# Side-chain swaps in a minibinder against phosphopantetheine adenylyltransferase

The target was phosphopantetheine adenylyltransferase from Nitrososphaerota.

Target sequence: MTQFKLVAMGGTFDLIHAGHTALLDRAFSISSGVIIGLTSDSLAARKGKKPRHTYQQRFDILESLLKKRFAGKSYTISPLDDDFGPAVLEKEVEALIVSDETAHQGDVLNLKRSQKGLDPVQVITVPMVLASDGNRISSTRIRNSEIDPQGNLLKS

Starting binder sequence: SNKMKGMNPSEKRRFLRKRRIYFKAAIRLLERIQRLIEGGASPKDRKEIRDHLETIIDFLKEAAQ

Predicted starting complex, target first:
């Protein structure tokens, strides 16, 4: 028995690392199904991001991870063209999985849901995963060769 | 008013769950406001604080319904 039938989460998932897998692990451990919003290339550009991979590449990499790590689990990957896609505004969504840095986004979602007459989602916060130096794991640090995807320091 | 009057157990659980979620959201936003003030409350921070206060009021109205 899982706590939630349907939870949502979102991200760019460009250089997948331990922080991303922590969010996914929590989502799948507490739910019967997960909606994963994957940032479109246009949304990433509007946010000033320059992902290393295109949307389709990020989709394929993410789906490969999901098939390996979460075999038999129910999920849907949906493109995000805005901060919140139509899937997270469905009444069946019961929770949103966020990091400590993005928990505020759950409050924005719940204001939007209230304005549409929908019940609020529960905001589930997953602690940030730290690298071995005690700082946060991020795609930028991986891109800059400071750490590997598990947060181990690389020699520089 | 007494919104829980006449609710079956399922409706009562849904109502209490919604109220709890709105209270937790309001508390989270208040804590963020505290951090913005502690950080010096720049002009950009002051706009964010005002937006959060409006949202907190909306959430508390929802919790009271």
């Amino acid at each position: 028995m899982t706590q939630f039938k349907l939870v949502a989460m979102g991200g760019t998932f460009d250089l997948i690392h331990a922080g991303h897998t922590a969010l996914l692990d929590r989502a799948f451990s507490i739910s019967s199904g997960v909606i994963i919003g994957l940032t479109s290339d246009s949304l990433a550009a509007r946010k000033g991001k320059k992902p290393r991979h295109t949307y389709q590449q990020r989709f394929d990499i993410l789906e490969s991870l999901l098939k390996k790590r979460f075999a038999g689990k129910s999920y849907t990957i949906s493109p995000l063209d805005d901060d919140f896609g139509p899937a997270v505004l469905e009444k069946e969504v019961e929770a949103l999985i966020v990091s400590d840095e993005t928990a505020h986004q759950g409050d924005v979602l719940n204001l939007k849901r209230s304005q549409k007459g929908l019940d609020p989602v529960q905001v589930i916060t997953v602690p940030m995963v730290l690298a071995s130096d005690g700082n946060r794991i991020s795609s930028t640090r991986i891109r800059n060769s400071e750490i590997d995807p598990q947060g181990n320091l690389l020699k520089s | 008013s007494n919104k829980m009057k006449g609710m079956n157990p399922s409706e009562k659980r849904r109502f209490l769950r919604k109220r709890r979620i709105y209270f937790k959201a309001a508390i989270r936003l208040l804590e963020r406001i505290q951090r913005l003030i502690e950080g010096g409350a720049s002009p950009k921070d002051r706009k964010e604080i005002r937006d959060h206060l409006e949202t907190i009021i909306d959430f508390l109205k929802e919790a009271a319904q």

All structures and outcomes below were computed predictions, and none was confirmed by experiment.

## Helix 1 and the target's D107 and D119

The A25K mutant of the starting design was predicted to be a much weaker binder than its parent. A25, on the binder's helix 1, only grazed D107 on a target helix, and with lysine there the binder could not be placed reliably. A lysine beside an aspartate might have been expected to form a salt bridge, but a long side chain also needs room, and this position probably offered too little. The starting design remained the incumbent, the best design so far and the parent of the next mutant.

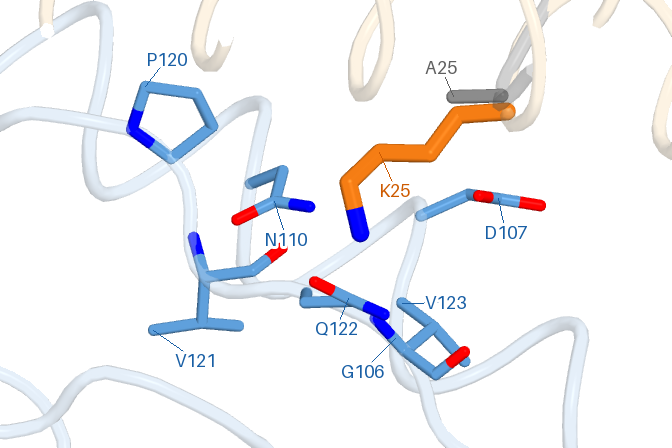
The A25K mutant laid onto the earlier pose, with the old side chain in gray, the new one in orange and target residues, including D107, N110 and P120, in blue. Each close-up shows one of several predicted models, with close polar atoms joined by dashes; a bond that most other predictions lack is treated as absent in the text.

For the K18S mutant, predicted binding to the target deteriorated. K18, also on helix 1, had rested against D119 and P120 in a target loop and formed a salt bridge with D119. The serine version had no dependable bound arrangement. Serine lacks both the charge of lysine and its long hydrocarbon stem, so this swap could not show which loss mattered, and it was dropped.

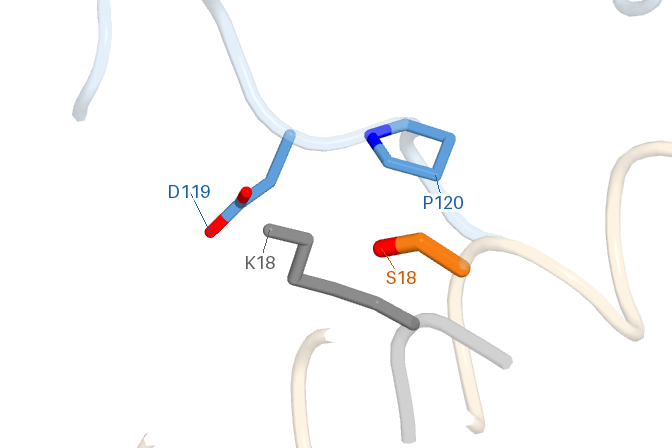
The K18S swap beside target residues D119 and P120.

K24A was a large predicted improvement. Neither the lysine nor the alanine at this helix 1 position kept up any contact with the target, so the effect appeared to be indirect. Elsewhere, the binder's R17 gained hydrogen bonds to the backbone of target E94 and P120. Alanine favors helices, and removing a charge from a stretch rich in lysine and arginine may have eased repulsion within the binder, although the contacts did not establish a cause. The K24A mutant became the incumbent.

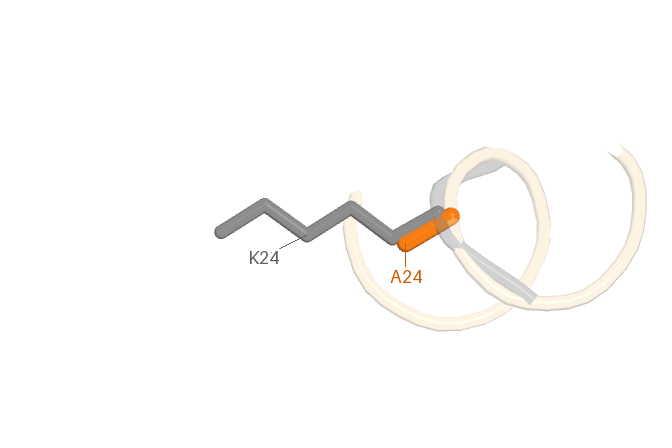
The K24A swap, with no target residue near enough to be drawn.

R17M, applied to the new incumbent, yielded a much looser binder in the prediction. The arginine had supplied the newly formed hydrogen bonds to the backbone of target E94 and P120, and with methionine no convincing complex emerged. Methionine is long and flexible, but its side chain cannot donate hydrogen bonds, which suggested that reach alone was insufficient here. R17 was kept.

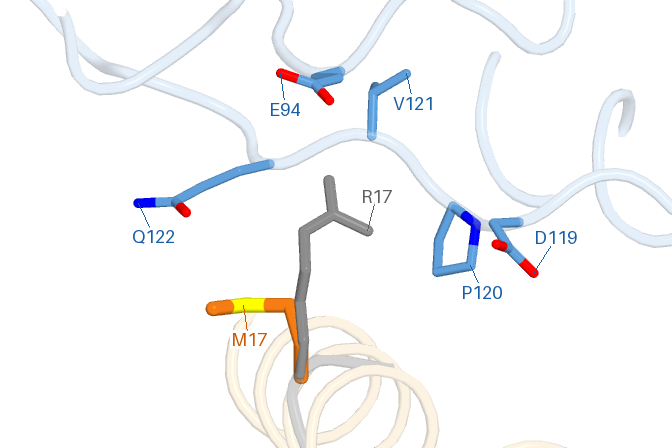
The R17M swap with target E94 and the stretch from D119 to Q122.

The K18A mutant was computed to be a far weaker binder than the incumbent. Alanine still touched target P120, but it gave up both the packing and the salt bridge with D119. The neighboring binder residue, R17, also lost its hydrogen bond to the P120 backbone. Together with the serine result, this suggested that a short side chain at position 18 supported the target loop poorly. The swap was discarded.

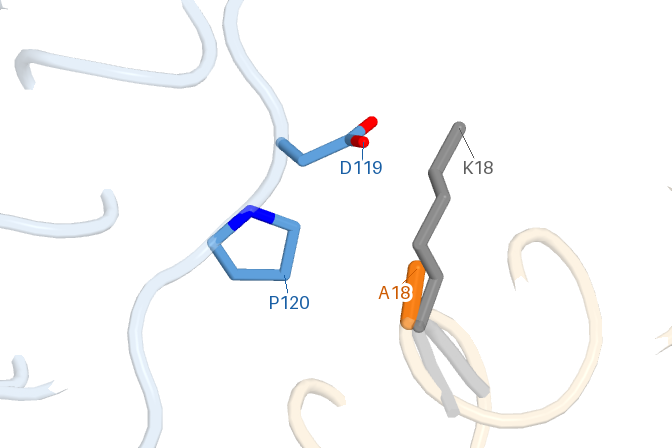
The K18A swap next to target residues D119 and P120.

For the R14Y mutant, modelled binding deteriorated sharply. R14 lay a helical turn before K18 and formed its own salt bridge with target D119. With tyrosine in its place, the binder's position on the target became uncertain. A neutral aromatic ring cannot reproduce the charge pairing between arginine and aspartate, and that loss was a plausible cause. The incumbent retained R14.

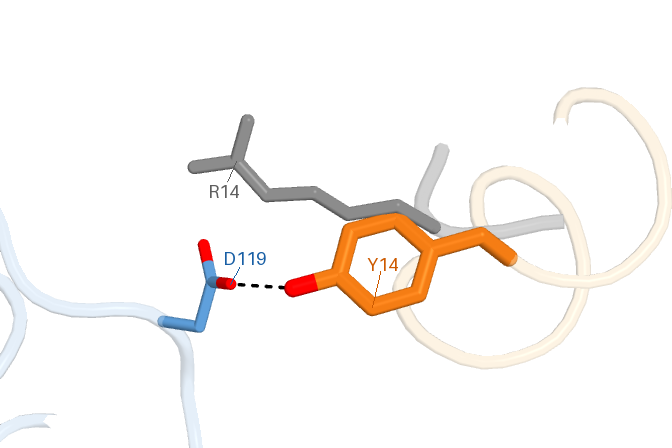
The R14Y swap and target residue D119.

R28W brought a large predicted impairment. Farther along helix 1, R28 had formed a salt bridge with target D107 while lying against V123. The tryptophan mutant gave no trustworthy complex to inspect. Tryptophan offers ample surface for packing, but it is rigid and uncharged, so the missing salt bridge, the added bulk or both may have been responsible. The arginine stayed.

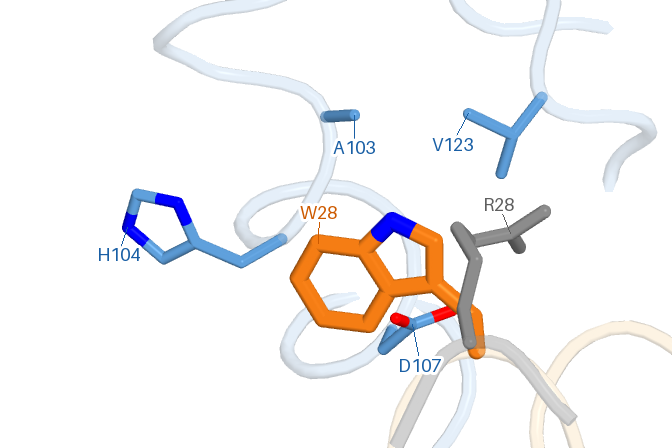
The R28W mutant laid onto the earlier pose, with target residues A103, H104, D107 and V123.

## Helix 2 and the contacts around the target loop

F59L, applied to the incumbent, yielded a binder expected to hold the target more loosely. On the binder's helix 2, the ring of F59 had spread across target D107, N110 and L111, whereas leucine reached only L111. Helix 1 adjusted as well: A25 settled against target D107 and L29 against H104, while R17 lost its hydrogen bond to the E94 backbone and I21 parted from Q122. Leucine preserved the hydrophobic character of the position but apparently could not replace the breadth of the ring. F59 was retained.

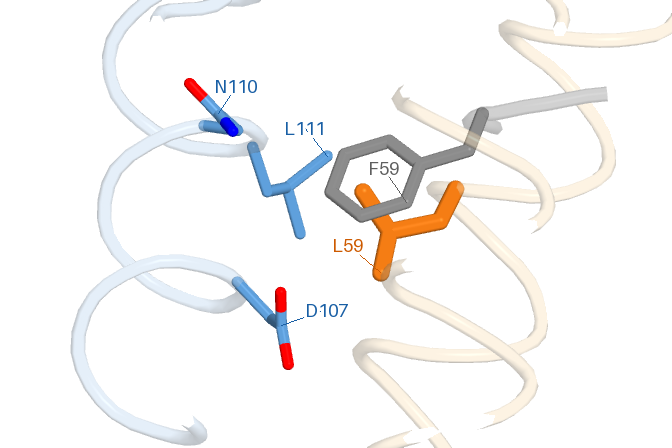
The F59L swap with target residues D107, N110 and L111.

The R17K mutant was predicted to be a weaker binder than the incumbent. Lysine kept the positive charge on helix 1 but made no lasting contact with the target, where arginine had bonded to the backbone of E94 and P120. The guanidinium group of arginine reaches farther and can donate hydrogen bonds across a broad, flat edge, which probably suited those backbone groups. The penalty was milder than for methionine, so charge may have counted for something, but the swap was not kept.

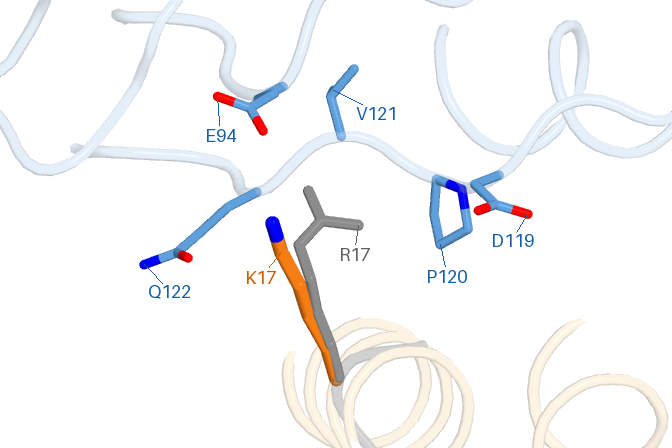
The R17K swap with target residues E94, D119, P120, V121 and Q122.

For the E62R mutant, computed binding deteriorated. E62, on helix 2, had formed a hydrogen bond with target S114. Arginine instead bonded to the backbone of G117 and L118, lay against G117 and made a salt bridge with D119. The binder shifted, bringing its Y22 into packing and hydrogen bonding with target D119 and its A25 against P120. Meanwhile, R14 lost its salt bridge with D119, and R17 lost its bonds to the E94 and P120 backbone. The new contacts, attractive as they looked individually, seemed not to repay those they displaced, and the incumbent stood.

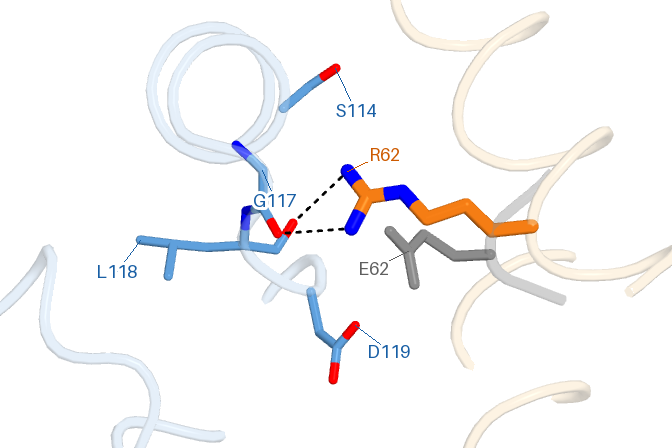
The E62R swap, with the old binder laid onto the new pose, beside target S114, G117, L118 and D119.

I21Y was a large predicted impairment. I21, on helix 1, had nestled against target P120, V121 and Q122. Tyrosine turned to different partners, hydrogen bonding with D107 and N110 and leaning on N110. The binder again moved, and although its A25 came against D107, it lost the R14 salt bridge to D119 and the R17 bonds to E94 and P120. The larger, more polar side chain probably could not occupy the space that isoleucine had filled. The swap was rejected.

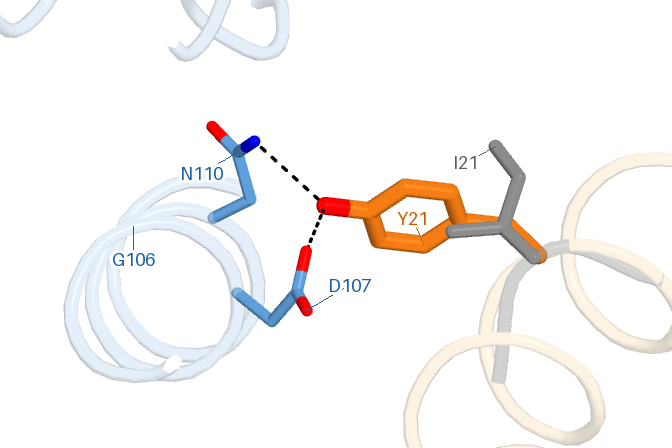
The I21Y swap, with the old binder laid onto the new pose, near target G106, D107 and N110.

R17F, applied to the incumbent, yielded a far looser binder in the model, with no well-defined placement on the target. Like methionine, phenylalanine had no side-chain donor to offer the backbone of target E94 and P120. In this background, arginine therefore ranked above lysine, and the hydrophobic replacements fared worst, an order consistent with a polar role for position 17. The incumbent was unchanged.

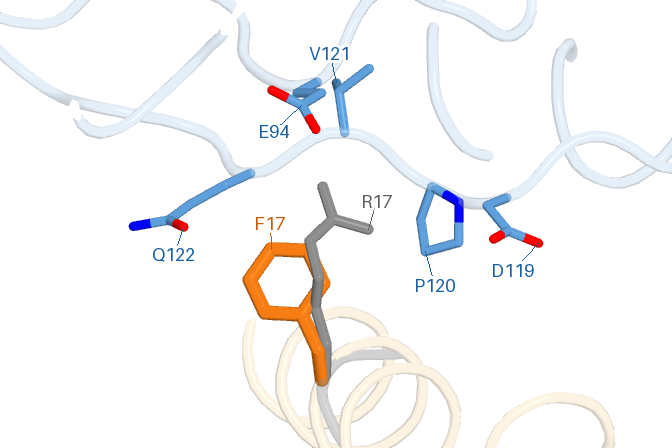
The R17F mutant laid onto the earlier pose, with target E94 and residues D119 to Q122.

## The middle of helix 1, between the target's helix and loop

The Y22Q mutant was predicted to be a much stronger binder than the incumbent. Tyrosine had lain against P120 in the target loop, whereas glutamine rested on S114 in the target helix. The binder shifted, and its A25 and R28 gained packing against target D107 while A26 met L111. In exchange, I21 left target V121, and R17 lost its hydrogen bonds to the E94 and P120 backbone.

Replacing the bulky ring with a slimmer, flexible side chain may have let helix 1 sit closer to the target helix. The R17 bonds, which had seemed so valuable in the earlier arrangement, were evidently dispensable in this one. Y22Q was carried forward with K24A in the new incumbent.

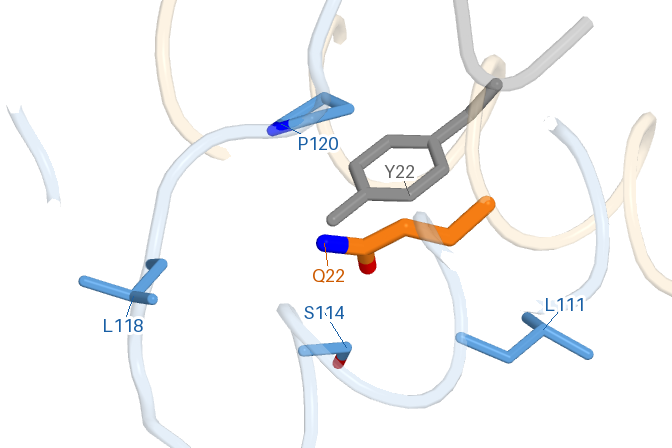
The Y22Q swap among target residues L111, S114, L118 and P120.

For the I21D mutant, expected binding deteriorated. In the incumbent, I21 still lay against target P120, but aspartate found no stable partner. The binder's K18 also lost its packing against D119, and F59 its packing against S114, while a hydrogen bond to target Q115 passed from the backbone of binder D58 to that of T55. A short, charged side chain is a poor match for the nonpolar ring of proline. Taken with the tyrosine result, this pointed to a preference for a moderately sized hydrophobic residue, and I21 was kept.

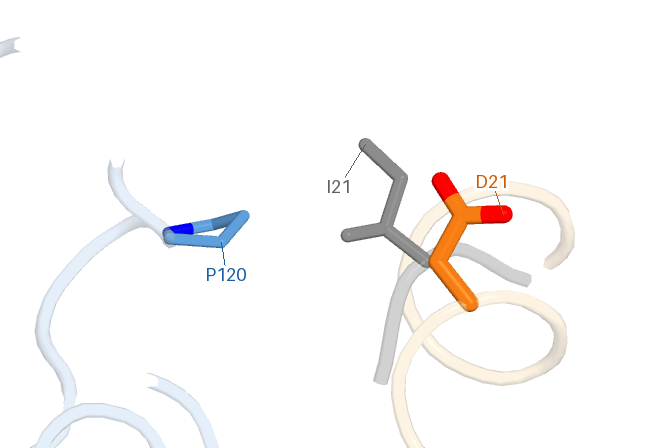
The I21D swap beside target residue P120.

A25K, now made in the incumbent carrying K24A and Y22Q, was again a large predicted impairment. Here A25 had fitted against target D107 and L111, and lysine once more left the binder without a credible placement. The same result in both backgrounds strengthened the inference that this position lay too close to the target to accept a long, charged side chain. Alanine stayed.

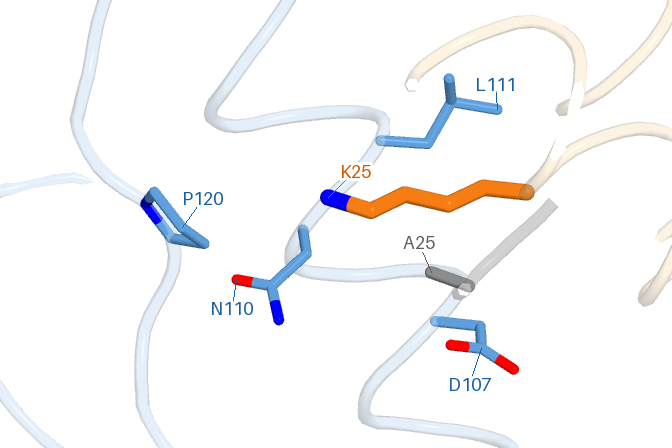
The A25K swap with target residues D107, N110, L111 and P120.

K18E, applied to the incumbent, yielded a binder of about equal predicted strength. Glutamate still rested against target D119 and P120, although the salt bridge gave way to a pair of nearby negative charges. Since serine and alanine had both been harmful while charge reversal was tolerated, a side chain long enough to pack probably mattered more here than its charge. That inference was tentative, because the short residues had been tested before Y22Q moved the binder. With no clear gain, the swap was not carried forward.

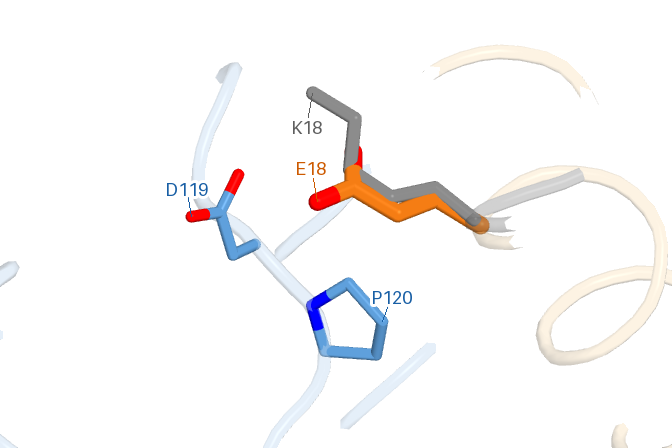
The K18E swap alongside target residues D119 and P120.

## The interface as a whole

The best design was the starting binder with K24A and Y22Q. It was predicted to bind far better than the start, and its interface was modelled with confidence.

Final binder sequence: SNKMKGMNPSEKRRFLRKRRIQFAAAIRLLERIQRLIEGGASPKDRKEIRDHLETIIDFLKEAAQ

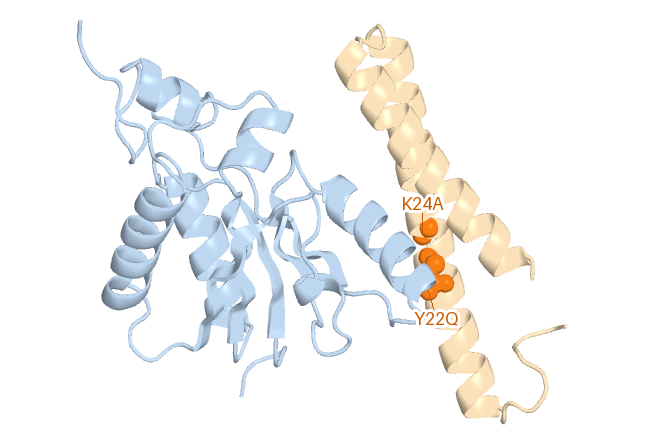
The whole final complex, with the target in pale blue, the binder in pale orange and the side chains changed by K24A and Y22Q as orange spheres.

The predictions favored a binder that engaged both the target's helical surface from H104 to Q115 and the following loop at D119 and P120. At the loop, they favored arginine at binder position 14 to pair with D119, a long side chain at 18 to lie across D119 and P120, and a medium hydrophobic residue such as isoleucine at 21 against P120. Arginine was the best residue tried at 17, although its hydrogen bonds belonged to the earlier arrangement and were absent from the final one.

Along the target helix, the predictions favored glutamine over tyrosine at binder position 22, beside S114, a small residue at 25 against D107 and L111, and arginine at 28 to pair with D107. Alanine was preferred to lysine at 24, even without a target contact. On helix 2, they favored the broad ring of F59 against L111 and S114, and E62 as a hydrogen bond partner for S114. The binder's A26, L29, R32, T55 and D58 also contacted the target's helical surface, but their preferences were not tested.

The swaps to avoid, by these predictions, were lysine at 25, short side chains at 18, tyrosine or aspartate at 21, and aromatic or hydrophobic replacements for the arginines at 14, 17 and 28. Even the conservative R17K and F59L were disfavored in the background where they were tried, as was E62R, whose new contacts came at the expense of existing ones.